# Designing a minibinder against a GatB/YqeY domain-containing protein

Our target was a GatB/YqeY domain-containing protein from Myxococcota.

Target sequence: MLSDEIKARMMAAMKAKKVVEKEVLSVALGEIQTEQARSGEAMKDDGVEKILRKLVKSNRETIAVTEDEARATTLTEEVAILEALLPQTLDESQIIAALAPVAEDIKAAAADGPATGVAMKHLKSEGAAVDGKTVALAVKKMRA

Starting binder: MSASDLTSAERYQEMLEYFEIFLGSADAFRAFLGEFSPEEQEELFRFFRRAYERWQARLAAARR

The predicted pose of the binder on its target:
Amino acid sequence: MLSDEIKARMMAAMKAKKVVEKEVLSVALGEIQTEQARSGEAMKDDGVEKILRKLVKSNRETIAVTEDEARATTLTEEVAILEALLPQTLDESQIIAALAPVAEDIKAAAADGPATGVAMKHLKSEGAAVDGKTVALAVKKMRA
Amino acid sequence: MSASDLTSAERYQEMLEYFEIFLGSADAFRAFLGEFSPEEQEELFRFFRRAYERWQARLAAARR
């Protein structure tokens, strides 16, 4: 269970006095508990992964706009910690390569949105582990 | 209530409740806490209390 791994890593971070790690993991566990309280059900790994990806996205957005280098450094460290808990996903270049069989359909779509839908359908049919934002960037690059 | 108003037993119980909410088993808590010096346990108590308060605030906001 991914939630159990997060708990174990938070306990280890507290023992090792890793301040950034224990704080970001406590935020992740708080989000998990909030959702479980709302739904009344224990969270499955794919739900936990969505929380982790949401936190990564939020940190990256803040990094992109902040002028505080110390804050940017901390947020970058948090992203690394969170991403280490996630299954590896294909990068943009790997996604473009995987989309080769449907490249013409992607380029022929009326707009980037429908094209991303074609790409996501193909990637899911092959069982590829992908981030939707990265797929959208790959599709946009393919259509440029 | 301020942390300075709590007895040692009350602090232990508060940390145990927090540990059970986020980290799981009460059985594991005693072994976990025993790895820390008394000074480290004080820091741990304050950390748990802050994290619990943040979580309660998020939970209240989510229910609105």

Every structure and outcome here was predicted by computation, and none was measured.

## 1. R58M

We began with R58M, in the binder's third helix, and the predicted call was better binding. Arg58 had formed a salt bridge with the target's Glu31. Methionine instead lay against Gly30 and Glu31, while the binder's Tyr18 picked up a contact with the target's Met10. Glycine leaves a helix surface exposed, and covering it may have been worth more than a charge pair. This variant became the current lead.

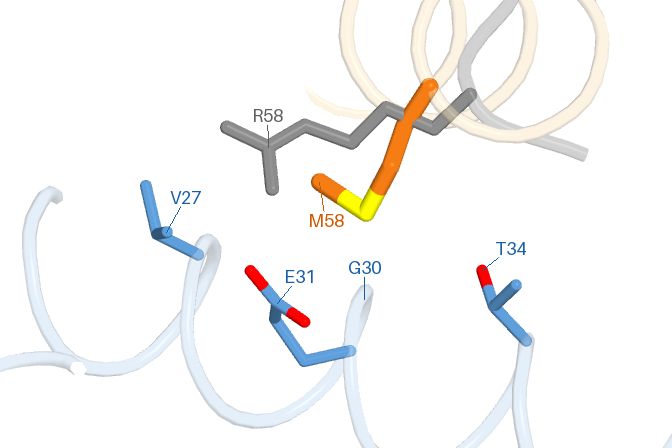
R58M beside target Val27, Gly30, Glu31 and Thr34, with the old side chain gray, the new one orange and the target's residues blue. In every panel, a dashed line is a polar contact in that particular model; the text follows the consensus of the predictions, so the two can differ.

## 2. W55H

Predicted binding to the target after W55H was sharply reduced. In the third helix, Trp55 had covered the target's Gly30 and Gln33 and hydrogen-bonded to Thr34. With histidine, the binder could not be placed reliably. Histidine can hydrogen-bond too, so the likelier loss was tryptophan's broad ring. We kept Trp55.

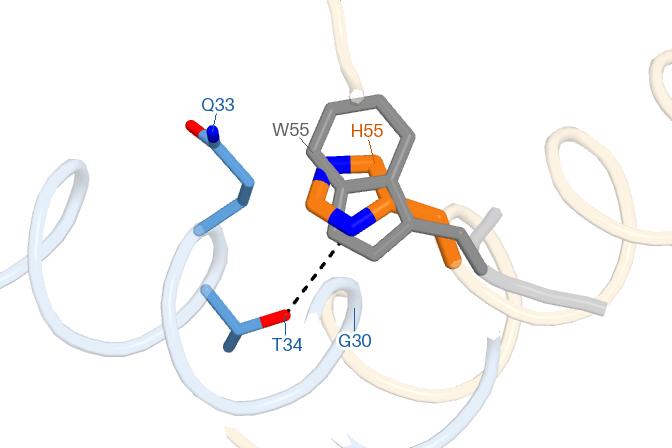
W55H with target Gly30, Gln33 and Thr34.

## 3. F22L

The computed affinity of the F22L variant, set against the current lead, came out far behind. Phe22, in the first helix, had rested on the target's Leu29 and Gln33, and leucine gave no dependable complex. Hydrophobic character alone was apparently not enough, and phenylalanine stayed.

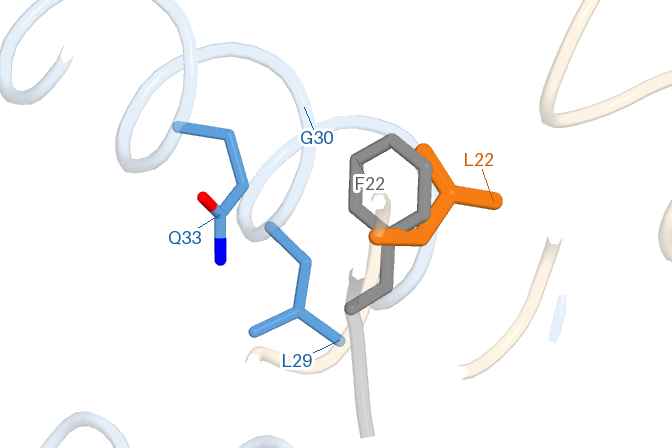
F22L with target Leu29, Gly30 and Gln33.

## 4. R63L

After R63L, the binder was predicted to bind much more tightly. Arg63, at the end of the third helix, had made no lasting contact, and leucine only grazed the target's Arg38. So light a touch hardly explains the gain, although removing a positive charge near Arg38 may have eased repulsion. The current lead now carried R58M and R63L.

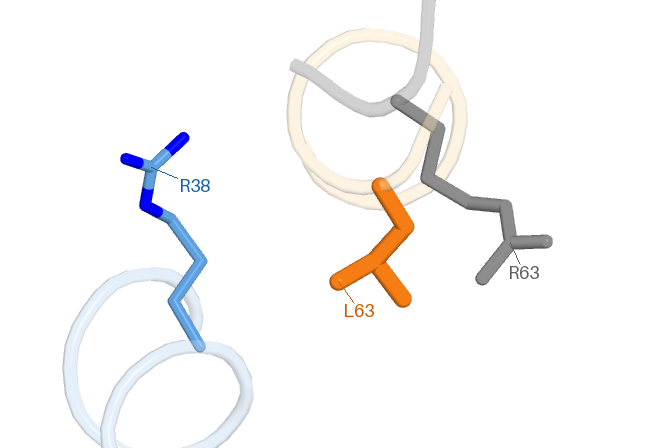
R63L with target Arg38.

## 5. Y18R

With Y18R engineered into this binder, the target was expected to find it a far looser partner. Tyr18, in the first helix, had leaned on the target's Met10; arginine left the binding arrangement uncertain. Aromatic rings pair well with methionine, and a charged group was probably a poor substitute. We dropped the mutation.

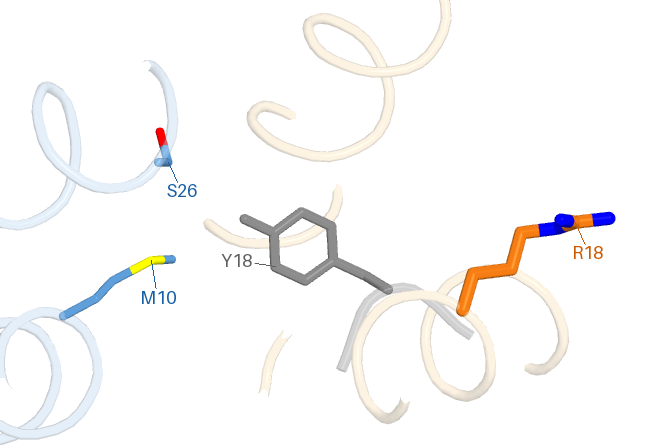
Y18R laid onto the earlier design's pose, with target Met10 and Ser26.

## 6. L44F

For L44F, the predicted call was much worse binding. This third-helix position still met the target's Met14, and the binder's Phe47 gained contact with the target's Ser26. However, binder Glu35 stopped packing against target Lys15, and binder Trp55 lost its hydrogen bond to target Thr34. The larger ring may have shifted the whole interface. Leu44 remained.

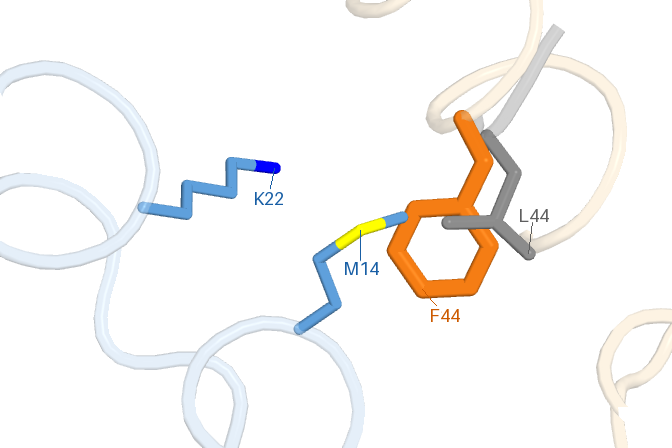
L44F with target Met14 and Lys22.

## 7. E43Q

Modelled binding after E43Q fell steeply. Glu43, in the third helix, had no consistent partner on the target, yet its neutral counterpart yielded no trustworthy complex. The contacts do not explain this result. The current lead stood.

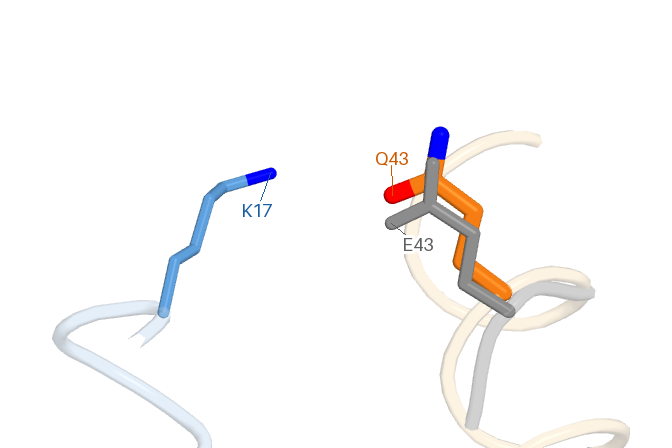
E43Q laid onto the earlier design's pose, with target Lys17.

## 8. F36Y

In predicted affinity, the F36Y variant trailed the current lead by a wide margin. From the loop between the second and third helices, Phe36 had nestled against the target's Met14 and Lys15. Tyrosine added only a hydroxyl, but no clear binding mode emerged. Perhaps that polar group lacked room or a hydrogen-bonding partner. We kept phenylalanine.

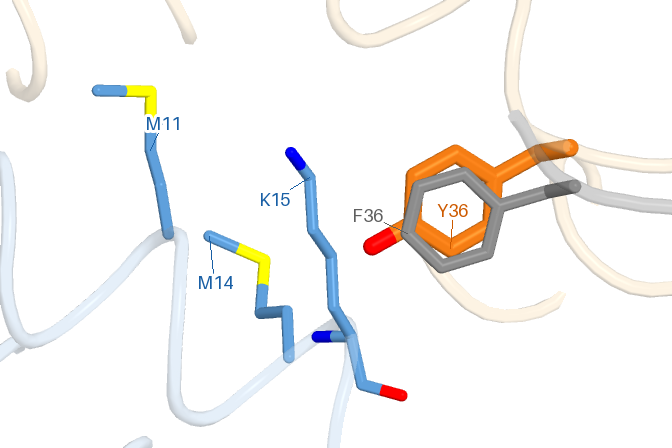
F36Y with target Met11, Met14 and Lys15.

## 9. F22L

After F22L, this time alongside R63L, the binder was again predicted to bind far more loosely. Without the ring that had met the target's Leu29 and Gln33, its placement was once more unreliable. The gain at binder position 63 evidently could not compensate, and Phe22 stayed.

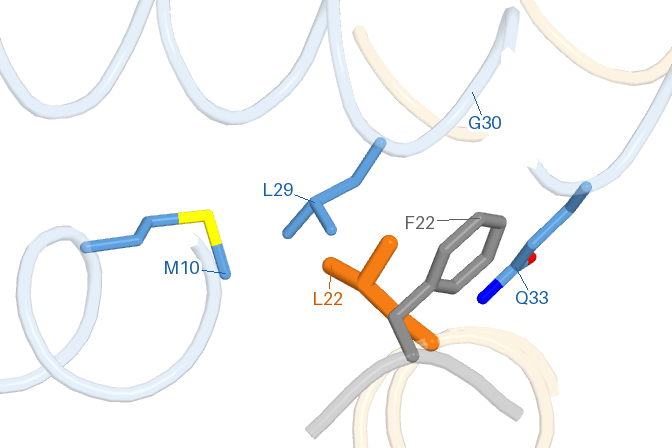
F22L with target Met10, Leu29, Gly30 and Gln33.

## 10. F22Y

With F22Y built in, the target was predicted to find the binder a much weaker partner. Tyrosine retained the ring used against the target's Leu29 and Gln33, but still gave no convincing complex. Taken with leucine, this suggested a site needing both a flat ring and a nonpolar tip. We set the variant aside.

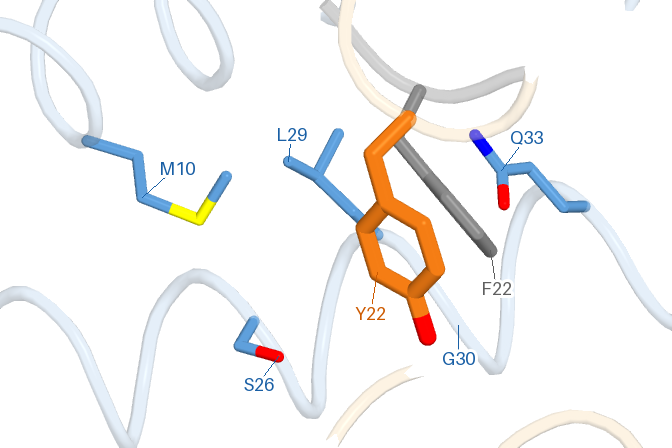
F22Y with target Met10, Ser26, Leu29, Gly30 and Gln33.

## 11. L59K

The computed call on L59K was far worse binding. Leu59, in the third helix, had sat against the target's Thr34, and with lysine the binder found no well-defined position. Threonine's methyl group plausibly suited a compact hydrophobic neighbor better than a flexible, charged one. Leucine was retained.

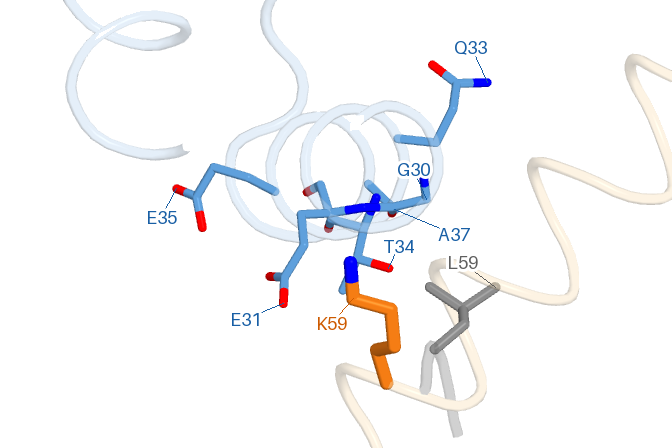
L59K laid onto the earlier design's pose, with target Gly30, Glu31, Gln33, Thr34, Glu35 and Ala37.

## 12. L44I

Expected binding after L44I was greatly reduced. Isoleucine still touched the target's Met14, and the binder's Phe22, Phe47 and Phe48 gained contacts with target Gly30, Ser26 and Met10, respectively. Meanwhile, the binder's Tyr18, Phe19 and Glu35 lost their packing against target Met10, Met11 and Lys15. Like phenylalanine here, isoleucine rearranged contacts elsewhere, suggesting that leucine's exact shape helped seat the binder. Leu44 stayed.

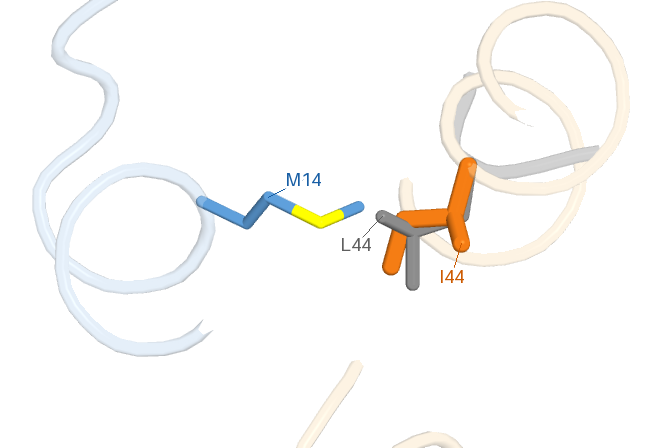
L44I with target Met14.

## 13. F19L

The modelled affinity of the F19L variant came out far below that of the current lead. Phe19, in the first helix, had pressed against the target's Met11, whereas leucine left the complex unresolved. The smaller side chain probably could not replace the ring's broad contact with methionine, and we did not keep it.

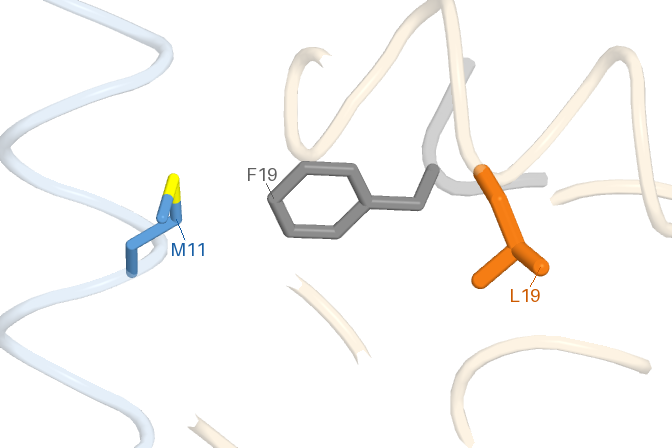
F19L with target Met11.

## 14. R54N

After R54N, the binder was expected to hold on much more weakly. From the third helix, Arg54 had formed a salt bridge with the target's Glu23, hydrogen-bonded to Ser26 and lain against Val27. Asparagine, short and neutral, was unlikely to do all those jobs, and no reliable arrangement appeared. Arginine remained.

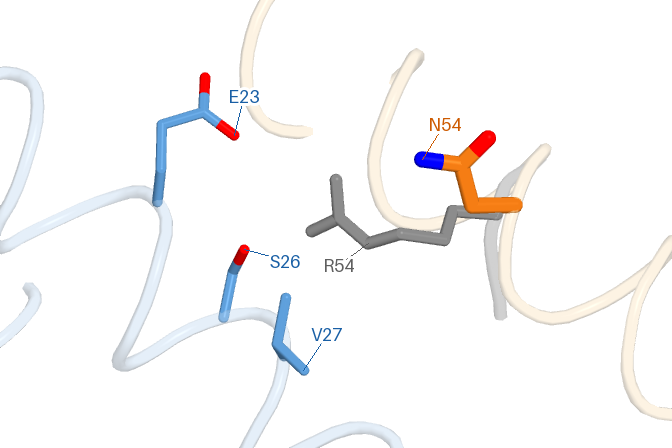
R54N laid onto the earlier design's pose, with target Glu23, Ser26 and Val27.

## 15. E35Q

Engineering in E35Q gave the target a far looser predicted partner. The binder's Glu35, in the second helix, had both packed against the target's Lys15 and formed a salt bridge with it. Glutamine has nearly the same shape but left the docking uncertain, pointing to the lost charge as a likely cause. We kept glutamate.

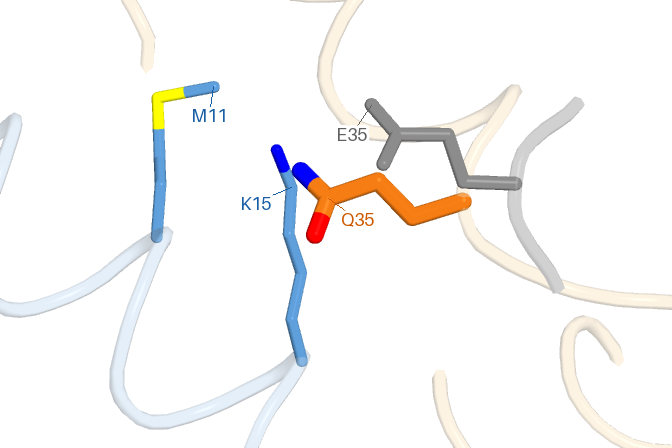
E35Q laid onto the earlier design's pose, with target Met11 and Lys15.

## 16. R50Q

For R50Q, the prediction was much worse binding. Arg50, in the third helix, had made a salt bridge to the target's Glu23, while glutamine held no persistent contact. Both reach and positive charge probably mattered, even with the binder's Arg54 nearby. The current lead was unchanged.

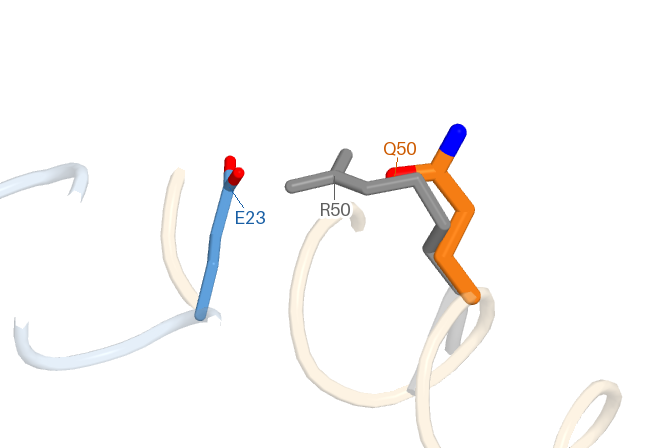
R50Q with target Glu23.

## 17. A62I

Computed binding after A62I dropped sharply. Ala62, late in the third helix, had fitted against the target's Arg38, and isoleucine produced no credible placement. Its branched side chain may have crowded that close approach, or suited the helix less well. Alanine stayed.

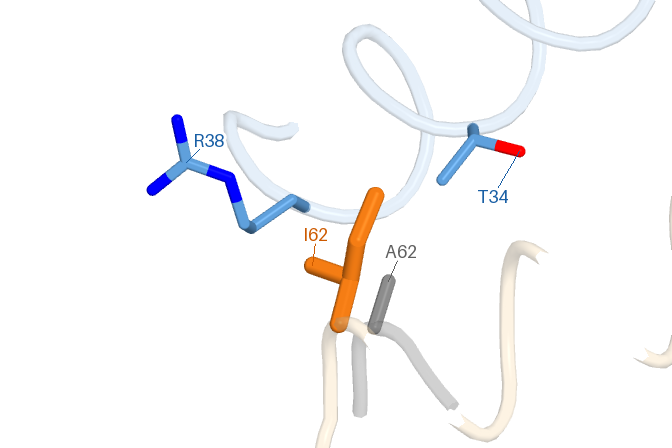
A62I with target Thr34 and Arg38.

## What this target wanted

The best design carried R58M and R63L. It had a confidently modelled interface and was predicted to bind far better than the starting binder.

Final binder: MSASDLTSAERYQEMLEYFEIFLGSADAFRAFLGEFSPEEQEELFRFFRRAYERWQAMLAAALR

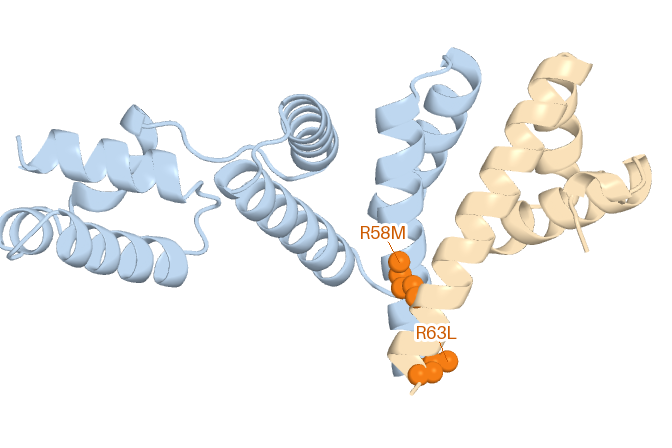
The whole final complex, with the target pale blue, the binder pale orange and the R58M and R63L side chains as orange spheres.

The predictions favored a largely aromatic cover for the target's Met10, Met11 and Met14, including the binder's Tyr18, Phe19 and Phe36, with leucine at position 44. Binder Leu23, Phe32, Phe47 and Phe48 also lined that patch, although they were never varied. Along the target's stretch from Leu29 to Arg38, the preferred binder residues were the rings of Phe22 and Trp55, nonpolar Met58, Leu59 and Leu63, and a small Ala62.

Around that packing, the predictions favored complementary charges: binder Glu35 facing target Lys15, and binder Arg50 and Arg54 facing target Glu23. They argued against neutralizing those charges or the binder's Glu43, shrinking the rings, adding hydroxyls at 22 or 36, placing positive charge at 18 or 59, and reshaping 44 or enlarging 62. Both predicted gains came from replacing arginines near the binder's C-terminus with nonpolar side chains.